The target is an integrase from Pseudomonadota, a type of enzyme that inserts DNA into other DNA.

Target sequence: MRNLNYELKQMCDRNHDGSFATQADRLRILNLAATQLQELGYRQMHADSLKPKHVEALVQKWRADGISNATMKNRMSTLRWWAEKIGKQNIIERDNKAYGIEDRKYVTNESKAKLVDRATLEGIRDRFTEASLRLQQAFGLRREESIKINPKWADQADYLRLKDSWTKGGKYREIPITTQQQREVLDHAKAVAQGRSLIPPEMRYRDQLQRFRSECDRAGIHGVHGLRHQYAQVRYQQLTGWAAPAAGGPRSKELSQEQKGRDRQARLILSNELGHEREQITAIYLGR

The site centres on a target helix running from F20 to E39, with S19, K61 and R75 nearby. The binder is a 63-residue minibinder that meets this surface with two helices.

Starting binder: MTEEQRQDLPAFKDYFKAYLLAYRQYRESVAAGAPAGQIRKDLRDARYTLREARRYLRRALAQ

Computed backbone of the complex, before any changes:
Amino acid sequence: MRNLNYELKQMCDRNHDGSFATQADRLRILNLAATQLQELGYRQMHADSLKPKHVEALVQKWRADGISNATMKNRMSTLRWWAEKIGKQNIIERDNKAYGIEDRKYVTNESKAKLVDRATLEGIRDRFTEASLRLQQAFGLRREESIKINPKWADQADYLRLKDSWTKGGKYREIPITTQQQREVLDHAKAVAQGRSLIPPEMRYRDQLQRFRSECDRAGIHGVHGLRHQYAQVRYQQLTGWAAPAAGGPRSKELSQEQKGRDRQARLILSNELGHEREQITAIYLGR
Amino acid sequence: MTEEQRQDLPAFKDYFKAYLLAYRQYRESVAAGAPAGQIRKDLRDARYTLREARRYLRRALAQ
């Protein structure tokens, strides 16, 4: 008696699409999917009986398991290969957005910028963690700052003020509130904190940090330092009118003399907003 | 044991088989005097599959 794992392996053996690495990745993903479909109750399934409901069930399971959007995109590509080999390409939506899997348009070769979309944030169950993540994205805060912040104290209407004690080696600094999104994020954080920090009342910082990490892992959010990169690149464009090198904009050497002045001023402003002692550190986020 | 952990040993076996095939392809390309770009691609393929095989073996042994 043949099972789905066996049939999918046979399909891989008959179709040597791509490198050996690509073929090995595909086989691993198909074996995983077949096992998960069986565990979800699809025990009598054959390779040619793939239906939209099976794709939906797998996506729901992967999201519940906290699989990152990047990993889900790779798995969706393999499912599309499977559907193609059985002549049923139409059972899977062309755009991953139909499954809540968002694409981000970054310059990826030189950029580490990360944006957490609304659907991914909705997967965070802890409201304190969610507020901290949104603050990191909107203001470029360090993770420790986004947990220790007292949002009511920090809100000065036109700017966010940050205590030096909220991170190791920190200095007092001020970050302008220049967008409606920043205002909404800060107001929401104030409502969550209710006059205190974003550490829940009976927890220590260490405990909330551990929960923050666990919540992010479950939701598939990795590399949260990329949120500071995202802030820096957006802010640079606001200050100069053009994209940073890391975001695909002109390199510093390609700027006119007038643009070089604006570039230098923007980098100094950003260095202060990010809490850096030296302007050169901004190049980590922006490129040259 | 998570579902991914149960897949670790099977994944190792599959990646190791792919490594053996990719490494043979690399050696054959070198012996045939293939273009340098092809040799680099074949070596990269072999290195990737071996790295993945080692990763899943370590995960399987840690259980």

All structures and changes in binding described here are computed by a model that judges predicted interfaces; none is measured. Each candidate is made from, and compared with, the best design so far, called the working design.

## Candidate 1: D45S

What happens when D45S puts a small, neutral side chain in binder helix 2?

Result: It ranks far worse and is dropped. Binder D45 hydrogen-bonds to target S19 and the backbone of F20 and A21, whereas the serine variant cannot be placed reliably. Aspartate probably caps the start of the target helix, where exposed backbone NH groups welcome a negative charge.

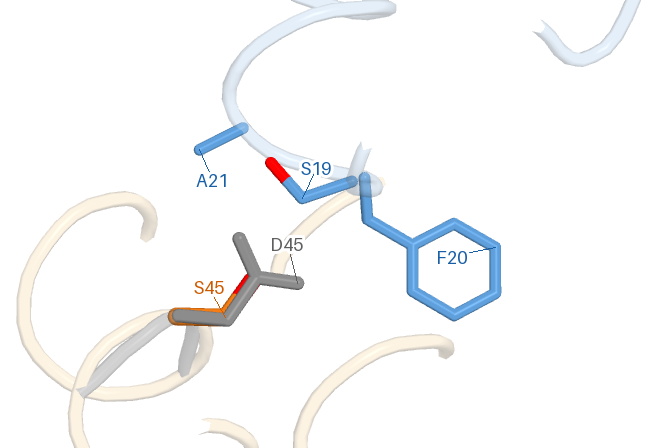
D45S is overlaid on the earlier pose near target S19, F20 and A21, with the old side chain gray, the new one orange and target residues blue. Each close-up shows one of several predicted models, with close polar atoms joined by dashes; the text counts only contacts that most of the models share.

## Candidate 2: E3R + L21Y

How does E3R + L21Y, a charge reversal and a new ring in binder helix 1, fare?

Result: The pair ranks higher and becomes the working design. Binder E3 lay against target L32, T35, Q36 and E39. In the shifted pose, R3 keeps only E39 of these and approaches the target's positive R43. Binder Y21 meets target F20, as leucine did. This comparison alone cannot credit either mutation.

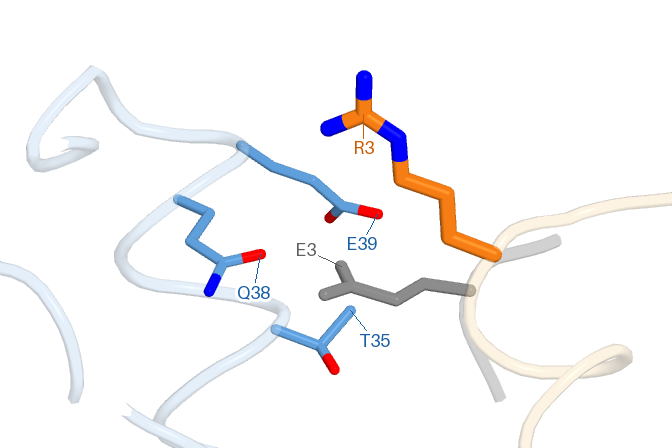
E3R is shown near target T35, Q38 and E39, with the old binder overlaid on the new pose.

## Candidate 3: Y21L

What does Y21L do, restoring leucine while binder R3 stays?

Result: Predicted binding is reduced, so Y21 stays. Both side chains touch target F20, but this single mutation shows that tyrosine is preferred, perhaps because its ring offers a broader surface to the phenylalanine.

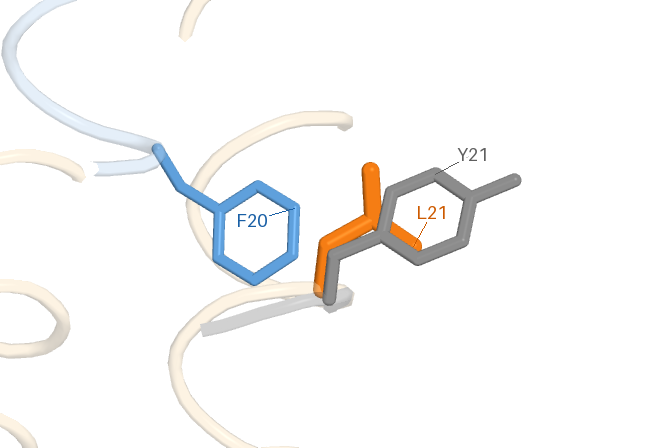
Y21L is shown beside target F20.

## Candidate 4: Y15K + R54Y

What follows when Y15K + R54Y removes one tyrosine and adds another?

Result: The predicted effect is strongly negative, and neither mutation is kept. Binder Y15 rests on target A24, D25 and R28, hydrogen-bonding to the last two, while binder R54 has no consistent partner. The variant finds no dependable pose. Losing Y15 is the likelier cause, though it is not tested alone.

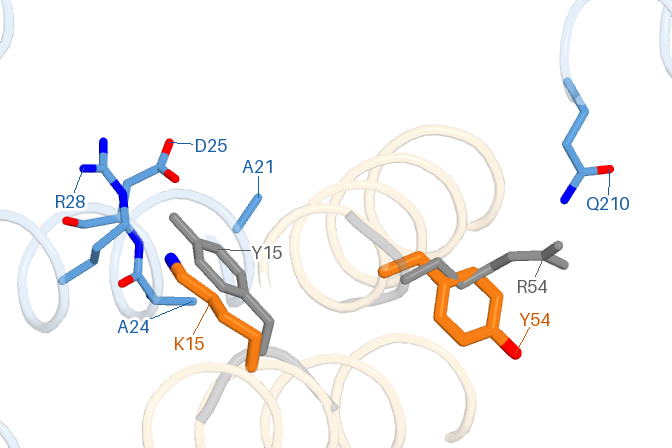
Y15K + R54Y is overlaid on the earlier pose, with target A21, A24, D25, R28 and Q210.

## Candidate 5: A11Y

How does A11Y, a much larger side chain in binder helix 1, compare?

Result: Predicted binding is essentially unchanged, and A11 stays. Alanine has no stable contact here, while tyrosine reaches target R28 and hydrogen-bonds to N31. The pose shifts, giving binder R3 a salt bridge to target E39 but separating binder E4 from target L32 and Q36. Gains and losses may cancel.

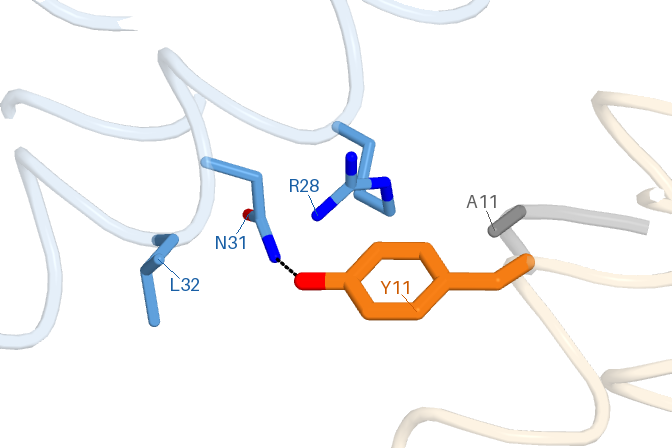
A11Y is shown with target R28, N31 and L32.

## Candidate 6: D14I

What if D14I trades a charge for a branched hydrocarbon in binder helix 1?

Result: The mutation is predicted to be advantageous and joins the working design. Aspartate touched only target L27, whereas isoleucine covers A24, L27 and R28. The pose adjusts, bringing binder A11 against R28 too. Target A24, L27 and the carbon stem of R28 appear to form a nonpolar patch that suits isoleucine.

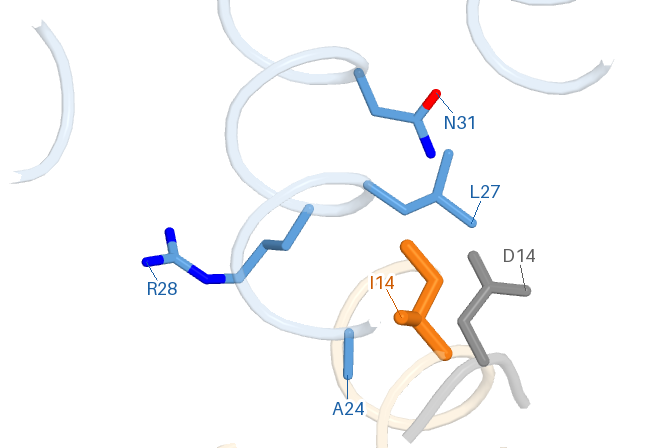
D14I is shown with target A24, L27, R28 and N31.

## Candidate 7: Y48W

What comes of enlarging a ring in binder helix 2 with Y48W?

Result: It ranks far lower and is set aside. Binder Y48 sits against target A21 and D25 and hydrogen-bonds to D25. The variant adopts a different pose, with W48 against target G261, R264 and Q265. Tryptophan lacks the hydroxyl that probably helps locate the binder.

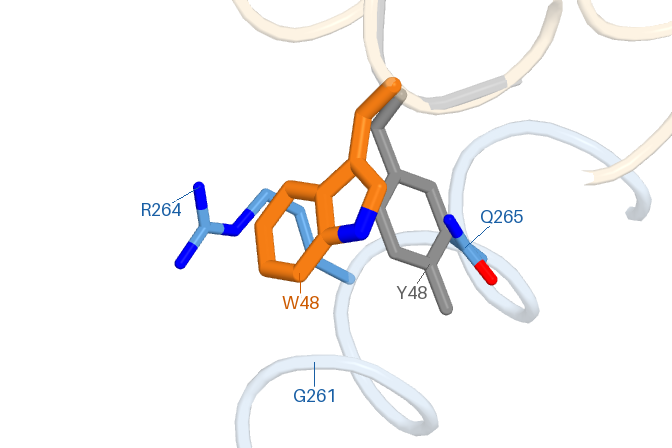
Y48W is shown near target G261, R264 and Q265, with the old binder overlaid on the new pose.

## Candidate 8: I14M

How does I14M, an exchange of nonpolar side chains, rank?

Result: It ranks much worse, so I14 remains. Isoleucine's contacts with target A24, L27 and R28 give way to an uncertain placement of the binder. Shape may matter as well as hydrophobicity, since methionine is longer, unbranched and more flexible.

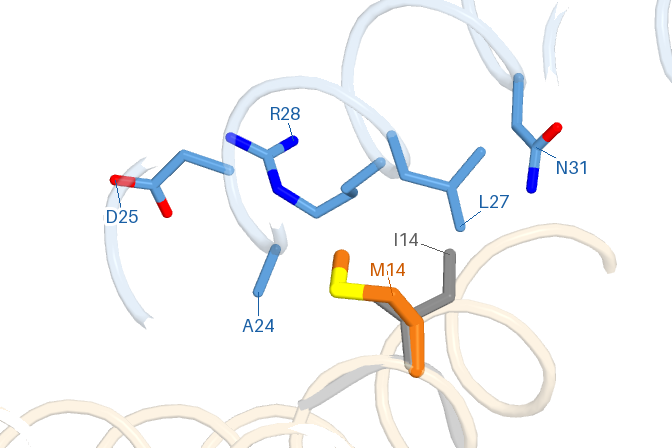
I14M is overlaid on the earlier pose near target A24, L27 and R28.

## Candidate 9: R3E

What happens when R3E returns this binder position to glutamate?

Result: Predicted binding is improved, and E3 is carried forward. Binder R3 formed a salt bridge with target E39 but lay near the positive K61. E3 reverses this, pairing with K61 while lying against the negative E39. Each has one attraction and one repulsion, so the contacts alone do not explain the preference.

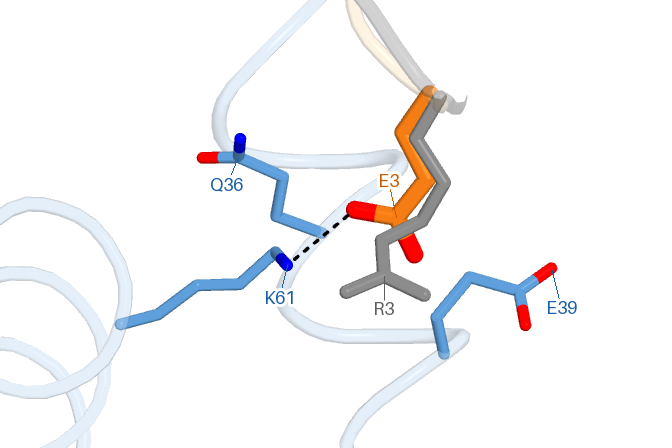
R3E is shown with target Q36, E39 and K61.

## Candidate 10: D45M + Y56A

What is the effect of D45M + Y56A, both in binder helix 2?

Result: The pair is predicted to be highly damaging and is discarded. It removes the bonds from binder D45 to the target backbone at F20 and A21, along with binder Y56's packing and hydrogen bond with target R28. No reliable pose emerges, and the two losses cannot be weighed separately.

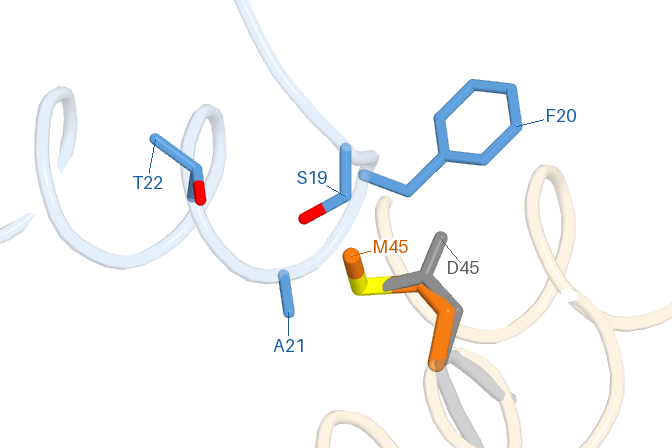
D45M is overlaid on the earlier pose near target S19, F20, A21 and T22.

## Candidate 11: Y48F

How does Y48F, which removes just a hydroxyl, fare?

Result: Predicted binding is sharply reduced, so Y48 is retained. The hydrogen bond to target D25 disappears, and the ring moves from A21 and D25 to G261 and Q265. Together with Y48W, this suggests that an aromatic ring needs the hydroxyl to hold this spot.

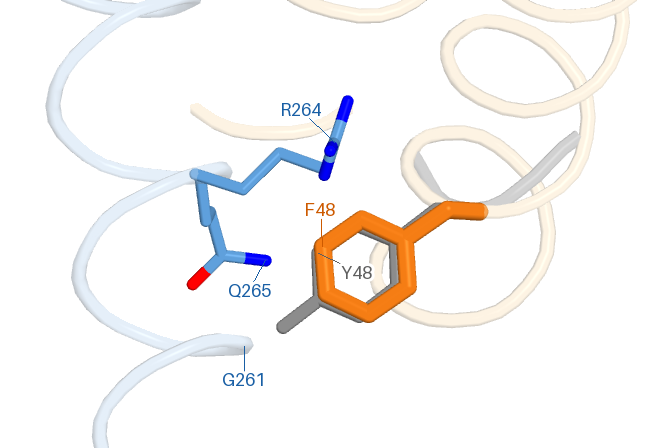
Y48F is shown near target G261, R264 and Q265, with the old binder overlaid on the new pose.

## Candidate 12: I14R + Q25H

What does I14R + Q25H do to binder helix 1's fit?

Result: This candidate ranks far lower and is not kept. Binder I14 covered the nonpolar patch and Q25 touched target F20, but the variant has no convincing placement. Arginine might be repelled by target R28, although Q25H could also contribute.

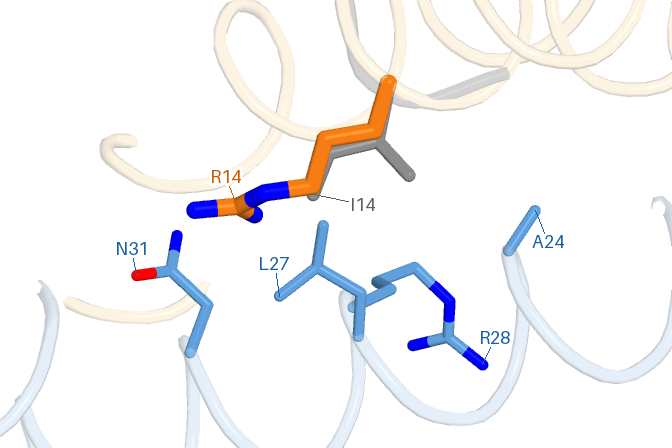
I14R is overlaid on the earlier pose near target A24, L27, R28 and N31.

## Candidate 13: A11Q

What if A11Q places a polar amide beside target R28?

Result: The predicted effect is large and negative, so A11 stays. Glutamine touches R28 as alanine did, but R28 loses its contact with binder I14 and its hydrogen bond to binder Y56. Glutamine may disturb these neighbours. Size alone is a doubtful explanation, since tyrosine was tolerated, albeit in an earlier working design.

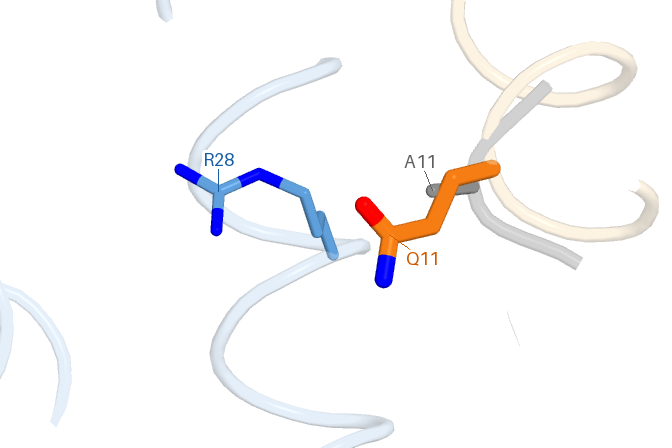
A11Q is shown beside target R28.

## Candidate 14: D45N

How does D45N, similar in shape but uncharged, compare?

Result: It ranks worse, and D45 stays. Aspartate bonds to the target backbone at F20 and A21, while asparagine only grazes S19 and A21. As with D45S, this is consistent with a preference for negative charge at the start of the target helix.

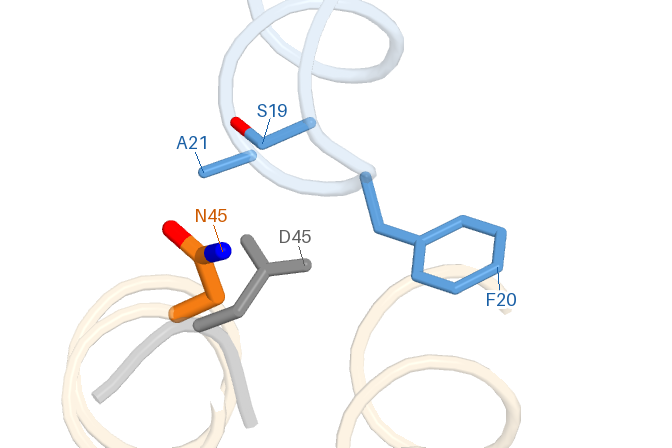
D45N is shown with target S19, F20 and A21.

## The design and its interface

The best design overall is candidate 9, which differs from the start by D14I + L21Y. It ranks far better than the starting binder, and its interface is predicted with confidence.

Final binder: MTEEQRQDLPAFKIYFKAYLYAYRQYRESVAAGAPAGQIRKDLRDARYTLREARRYLRRALAQ

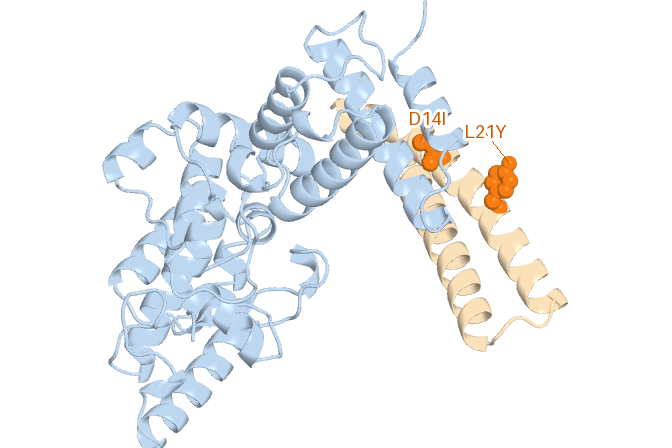
The whole final complex is shown with the target pale blue, the binder pale orange, and the changed side chains I14 and Y21 as orange spheres.

On binder helix 2, the predictions favor aspartate at 45 to cap the target helix and tyrosine at 48 to bond with target D25. On helix 1, they favor isoleucine at 14 for the patch around target L27, tyrosine at 21 against target F20, and glutamate over arginine at 3. Binder Y15 and Y56 both hydrogen-bond to target R28 and look worth keeping, though each was changed only as part of a pair. Alanine suffices at binder position 11.

The predictions argue against removing the binder's charge at 45 or hydroxyl at 48, and against methionine at 14 or glutamine at 11. Even a conservative mutation can be costly in the model when a side chain supplies a particular shape or hydrogen bond.